# Reshaping a minibinder against TerB

The surface this binder covers on the tellurite resistance protein TerB, from Prevotellaceae, is mostly helical. Its center is nonpolar, rich in leucine, valine, alanine and methionine, with charged side chains and short loops around it.

Target sequence: MQFNGLELSAIVKLAKAMVAVDGKVEKSELSVMALEMVKFGVNPDAGMDFWNLADALDFGHAIAVISAMNQEQKKYVTGYLATIMAADGEIADSEVTLWRLISTLANLPAMNIGEAITFWKNN

The binder is a 69-residue helical miniprotein that initially meets the target through its first and third helices.

Starting binder sequence: MKLKLSYKPNREVLEDKADEIEDLFENGSEEDIEDYEEQLIEADKNPELKLIAMKVRIAFLFLRDLYNQ

In silico complex, binder last:
Amino acid sequence: MQFNGLELSAIVKLAKAMVAVDGKVEKSELSVMALEMVKFGVNPDAGMDFWNLADALDFGHAIAVISAMNQEQKKYVTGYLATIMAADGEIADSEVTLWRLISTLANLPAMNIGEAITFWKNN
Amino acid sequence: MKLKLSYKPNREVLEDKADEIEDLFENGSEEDIEDYEEQLIEADKNPELKLIAMKVRIAFLFLRDLYNQ
Repeated sequence: MQFNGLELSAIVKLAKAMVAVDGKVEKSELSVMALEMVKFGVNPDAGMDFWNLADALDFGHAIAVISAMNQEQKKYVTGYLATIMAADGEIADSEVTLWRLISTLANLPAMNIGEAITFWKNN
Repeated sequence: MKLKLSYKPNREVLEDKADEIEDLFENGSEEDIEDYEEQLIEADKNPELKLIAMKVRIAFLFLRDLYNQ
């Protein structure tokens, strides 16, 4: 699955929000975010400019970028965020709230957390 | 601070690196932090370490952004 630099930047923006949602960064969530980001086709040789661009995006712009993706790309975003959220086997209410907000605003596919994690594992 | 990387880029290794980096930003000098990043860049030149070095660098960049806020 292919993602351009702006799309990668938007994904990073949302992933950082998910990891930091309750003001406390869990090491398992950070580790999953970093471990799984390569699935978006991040190429070490192409550099990390998308990371710095994410700081320039506001949340609404990132949502708009995600919303414009095709359905298969949206499944990848949905799966990635769900996998981060469930990293330590416990899911906080604040994470569920953010998950639902992102899903609604970006028109993400109707996948529950379990379906999204299963999709991520299989793809 | 001497960066040690494993050829096994699993979650446990990355959690250990996240702790190491957090300690670096809390207790290290600017010089220590720069040296750590330079070691990651040097590790990226080694094909056997490239994948793990990239993942550690993502964690490093995330924590840097948090500590610079």

Each trial mutates the best design so far and is compared with it. All structures and effects on binding are computed estimates, and none has been tested by experiment.

## Trial 1

Q: What does L14V+E22M, in the binder's first helix, do?

A: Predicted binding is about the same, and neither mutation is kept. L14 lies against target S31, A34 and L35, while the shorter valine reaches only S31. M22 gives up the glutamate's salt bridge to target K27 and just grazes L30. The contacts do not explain why these losses cost so little.

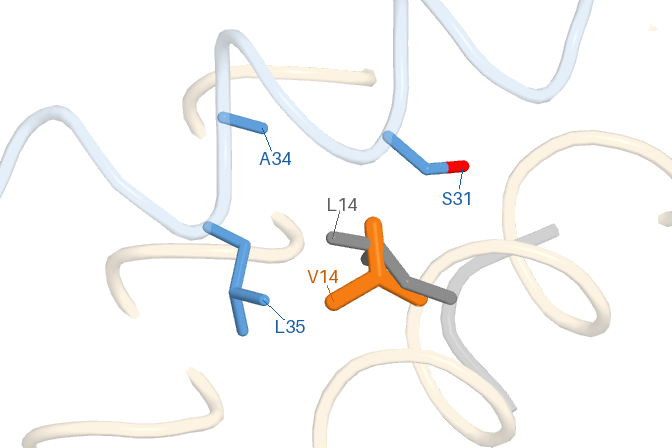
L14V beside target S31, A34 and L35, with the old side chain gray, the new one orange and target residues blue. The close-ups each come from a single predicted structure, whose polar contacts are dashed; some don't hold up in repeat predictions, and the text doesn't count them.

## Trial 2

Q: How does R11E+I58L fare?

A: It is inferior by the score and is dropped. In the first helix, R11 touches target V32 and hydrogen-bonds to the A87 backbone; in the third, I58 sits among target A34, M37, M48 and W51. The variant cannot be placed reliably on the target, so the charge reversal, the altered branching or both could be responsible.

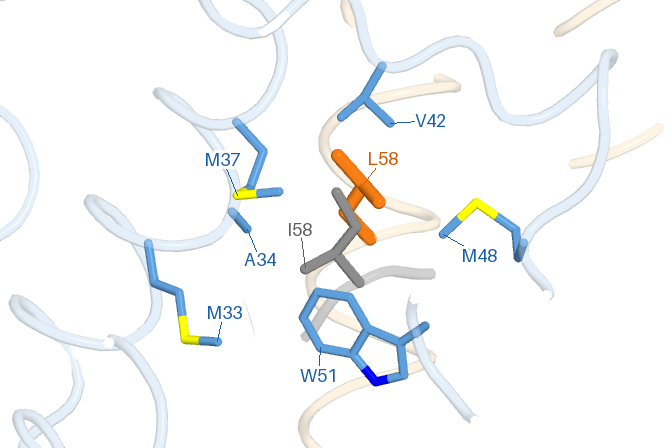
I58L among target A34, M37, M48 and W51.

## Trial 3

Q: What follows from K55I, in the third helix?

A: Predicted binding is much stronger, and K55I is carried forward. The lysine rests on target L35 and V38 without a salt bridge to the target. Isoleucine keeps those contacts and adds A34. This nonpolar patch probably prefers a hydrocarbon side chain to one whose charged tip needs water.

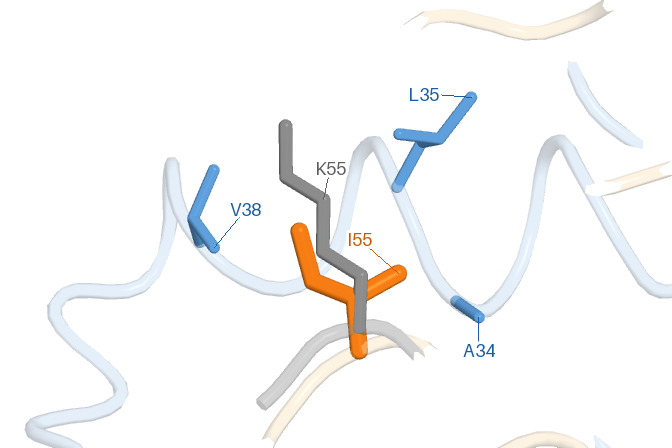
K55I next to target A34, L35 and V38.

## Trial 4

Q: How does R11L+A18D compare with the best design so far?

A: It is far inferior by the score and is set aside. Leucine cannot make R11's hydrogen bond to the backbone of target A87, and aspartate puts a charge where the small A18 meets target K27. An acid near a lysine might look attractive, but no dependable model of the complex emerges, leaving the cause unclear.

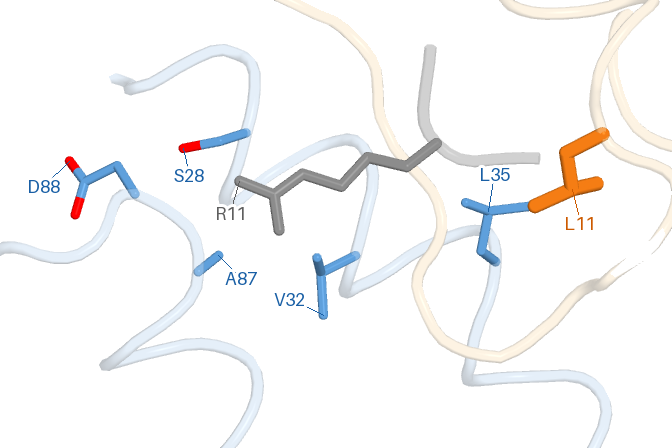
R11L, laid onto the earlier design's pose, near target V32, L35 and A87.

## Trial 5

Q: What is the effect of E15L+I55K?

A: The pair makes predicted binding much weaker, so E15 and I55 stay. E15 touches target S28 and has a backbone hydrogen bond with S31, while I55 covers target A34, L35 and V38. The variant's contacts are uncertain. Undoing the gain of trial 3 is a likely cause, though E15L may contribute.

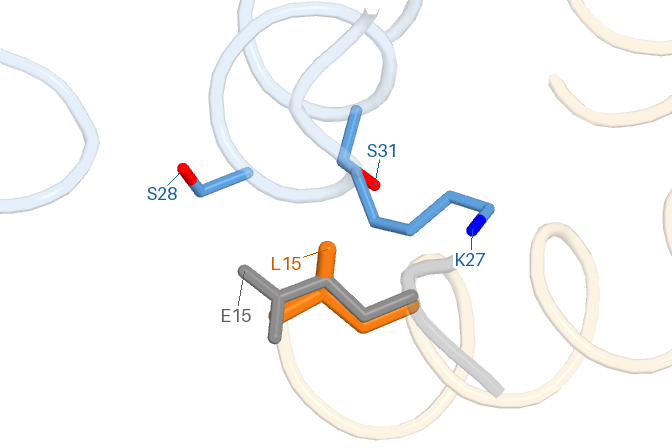
E15L, overlaid on the earlier design's pose, with target K27, S28 and S31.

## Trial 6

Q: What happens with D19E+F62W?

A: Predicted binding is far weaker, and both mutations are discarded. D19, in the first helix, forms a salt bridge with target K27. F62, in the third, nestles among target K16, V19, V25, L30, M33 and W51. Tryptophan may be too large for that pocket, but the variant has no trustworthy placement, and the longer acid at 19 could also matter.

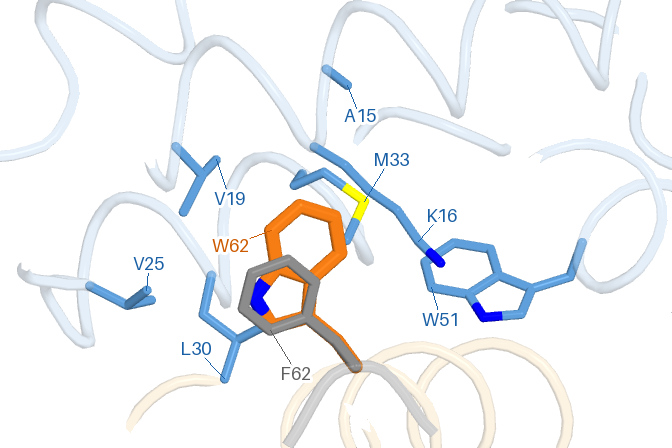
F62W amid target K16, V19, V25, L30, M33 and W51.

## Trial 7

Q: How does the design respond to D65K, late in the third helix?

A: By the score it becomes far inferior, so D65 remains. The aspartate pairs with target K16 but also lies near the like-charged target D55. Lysine reverses both relationships, and its bound position is unresolved. The result suggests that complementing K16 matters more than relieving repulsion from D55.

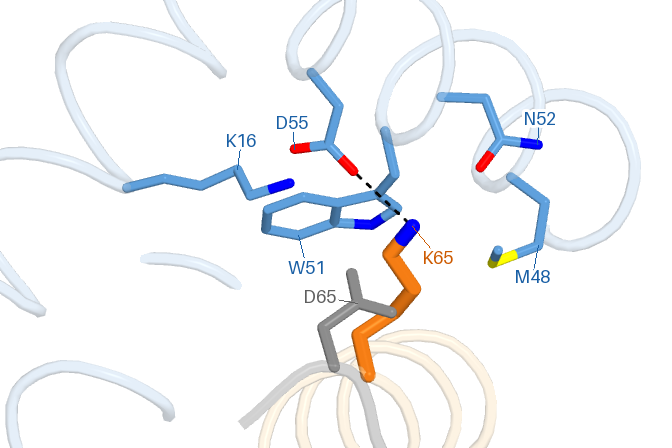
D65K with target K16, W51 and D55.

## Trial 8

Q: What does I58Y do?

A: It weakens predicted binding and is not retained. Tyrosine keeps the isoleucine's contacts with target A34, M37, M48 and W51 and also reaches F50, but binder F62 loses touch with target W51. The large ring may disturb neighboring packing by more than its added contact is worth.

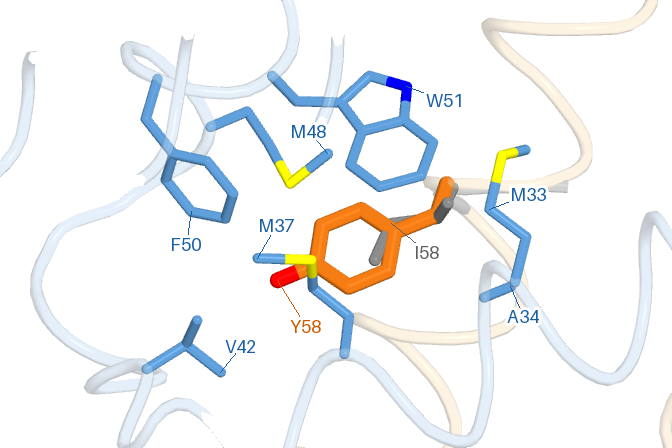
I58Y among target A34, M37, M48, F50 and W51.

## Trial 9

Q: Where does D19G+L63P leave the design?

A: Predicted binding is much weaker, and the pair is dropped. Glycine removes the acid that pairs with target K27, and proline replaces a leucine resting on target L30. No reliable complex is modeled. Both residues tend to destabilize helices, so the damage may involve the binder's fold as well as its contacts.

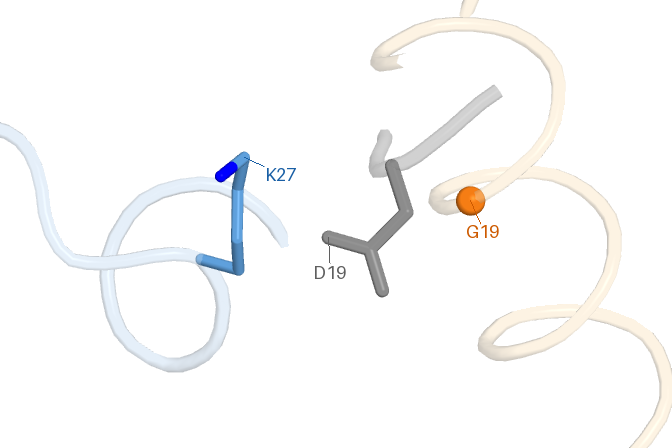
D19G, laid onto the earlier design's pose, beside target K27.

## Trial 10

Q: What comes of L14N?

A: The variant is far inferior by the score, so leucine stays. In the best design so far, L14 lies against target S31 and L35; where asparagine would sit is uncertain. As the two are similar in size, and valine was tolerated in trial 1, the likely problem is a polar amide at a site suited to hydrocarbon.

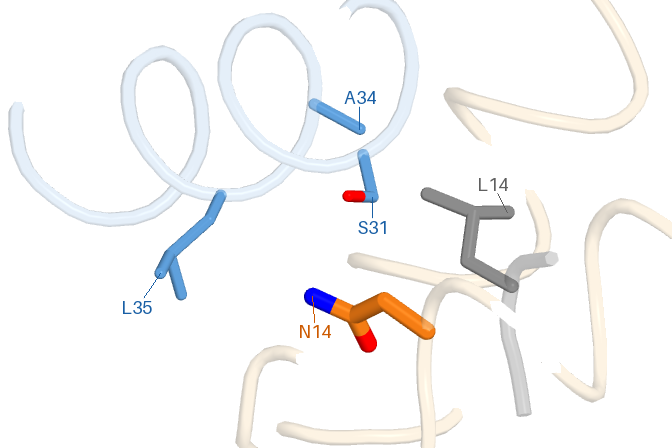
L14N near target S31, A34 and L35.

## Trial 11

Q: What does R11L do on its own?

A: Predicted binding is essentially unchanged, and R11 is retained. Leucine loses the hydrogen bond to target A87 but still touches V32 and adds S31, so that bond appears dispensable. This points to A18D, alone or in combination, as the trouble in trial 4.

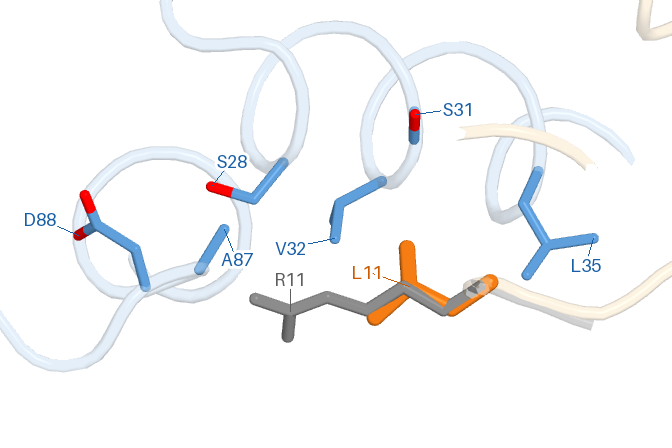
R11L with target S31, V32 and A87.

## Trial 12

Q: How does L14F fare?

A: Predicted binding is weaker, and the mutation is left behind. Phenylalanine keeps target S31 and trades L35 for L30 and A34, while binder E15 loses its backbone hydrogen bond with target S31. Being nonpolar is apparently not enough here, as the bulky ring may shift how the first helix sits.

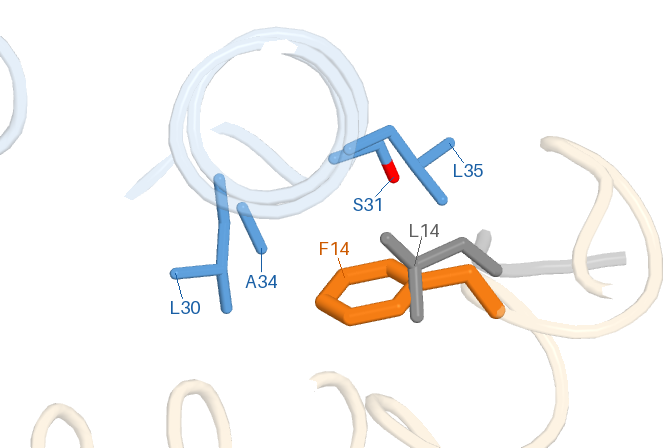
L14F against target L30, S31, A34 and L35.

## Trial 13

Q: What is the effect of L66W, near the binder's C-terminus?

A: It is far superior by the score and joins K55I in the best design so far. Leucine touches only target V25, whereas tryptophan spreads across A20 and the loop residues G23, K24 and V25. This edge of the site seems to have room for a broad ring, which can cover surface that leucine leaves exposed.

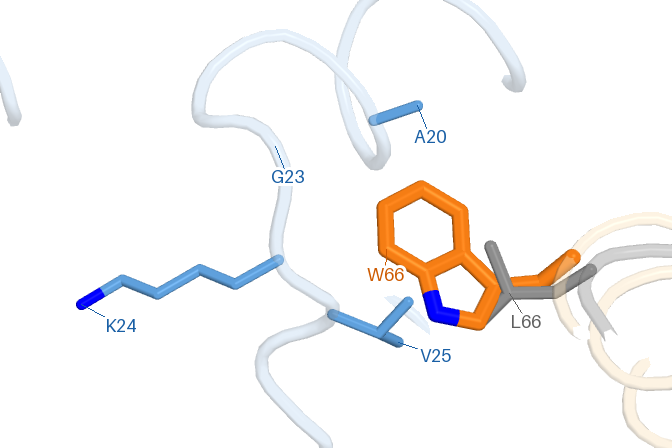
L66W beside target A20, G23, K24 and V25.

## Trial 14

Q: What happens with L14K+E22F?

A: Much weaker predicted binding results, and neither mutation is kept. Lysine brings a charge to where L14 meets target S31 and L35, and phenylalanine removes E22's salt bridge to target K27. The new contacts cannot be assigned with confidence. Trials 1 and 10 make L14K the likelier culprit, but it is not tested alone.

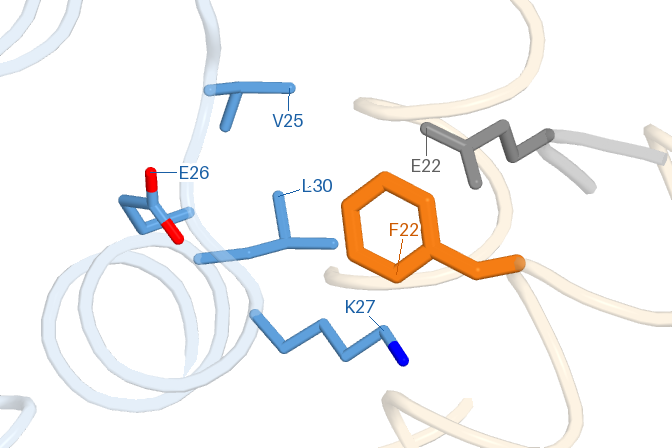
E22F near target V25, E26, K27 and L30.

## Trial 15

Q: How does D16E, in the first helix, compare?

A: It is level by the score, so D16 stays. Neither acid makes a lasting contact with the target. A slightly longer side chain with the same charge presumably has little to alter there.

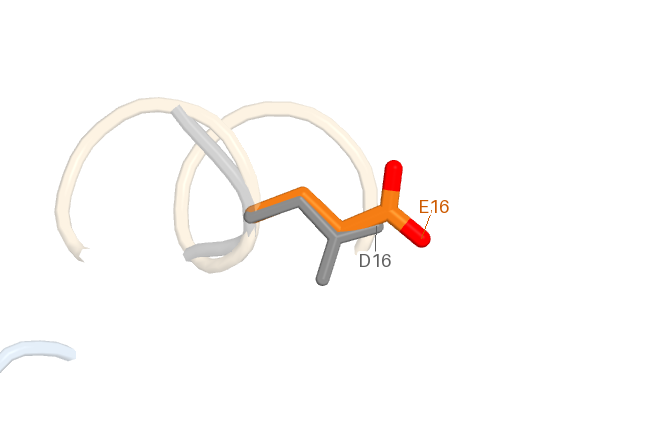
D16E, with no target residue close enough to be drawn.

## Trial 16

Q: What follows from A18V+D44M, in the first and second helices?

A: Predicted binding is stronger, and both mutations are carried forward. V18 keeps the alanine's contact with target K27 and adds L30. D44 only brushes target P44, while M44 settles against target M48.

Elsewhere, binder D19 gains packing with target K27, and binder I58 with target M33. Binder E22 loses both its packing and its salt bridge with target K27, and binder M54 leaves target N43. Added nonpolar contact plausibly outweighs these losses, though neither mutation can be credited separately.

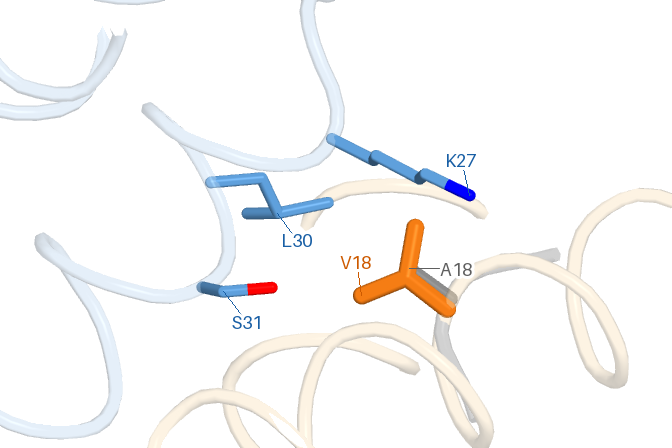
A18V next to target K27, L30 and S31.

## Trial 17

Q: What does L51I, in the third helix, do?

A: Predicted binding holds about steady, and L51 is kept. Leucine skims target V38 and P44. Isoleucine sits more closely on P44, which binder M44 now touches too. These peripheral adjustments seem too minor to matter.

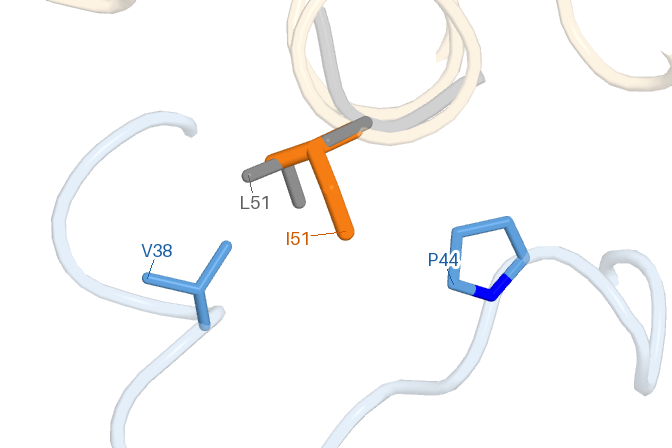
L51I with target V38 and P44.

## The overall best design

The best design carries A18V+D44M+K55I+L66W. Its predicted binding is much stronger than that of the start, and its interface is modeled with confidence.

Final binder sequence: MKLKLSYKPNREVLEDKVDEIEDLFENGSEEDIEDYEEQLIEAMKNPELKLIAMIVRIAFLFLRDWYNQ

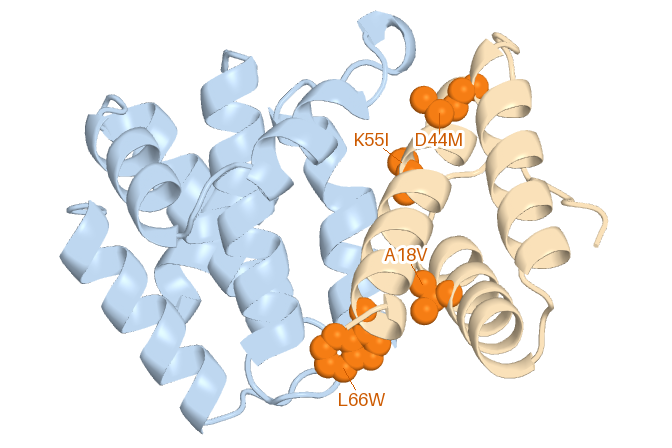
The whole final complex, with the target pale blue, the binder pale orange and the side chains that differ from the start as orange spheres.

## What this target wants from a binder

The predictions favor a nonpolar face on the binder's third helix. Isoleucine at 55 covers target A34, L35 and V38; isoleucine at 58 meets target M33, A34, M37 and W51; and phenylalanine at 62 fills the adjoining pocket. Tryptophan at 66 extends this face over the target's G23–V25 loop. The mutations at 55 and 66 give the largest predicted gains.

On the first helix, the predictions favor modest aliphatic side chains at 14 and 18, with valine at 18 supported only together with methionine at 44 in the second helix. Around the nonpolar center, binder D65 and D19 pair with target K16 and K27 respectively, though only position 65 is tested alone. Binder positions 11, 16, 22 and 51 tolerate at least some change.

The predictions disfavor lysine at 55 or 65, a polar or aromatic residue at 14, and tyrosine at 58. Lysine at 14, aspartate at 18, glycine at 19, tryptophan at 62 and proline at 63 also warrant caution, although each appears only alongside another mutation. Extra bulk seems to help where the target leaves room, and to hurt where it displaces a neighbor's contact.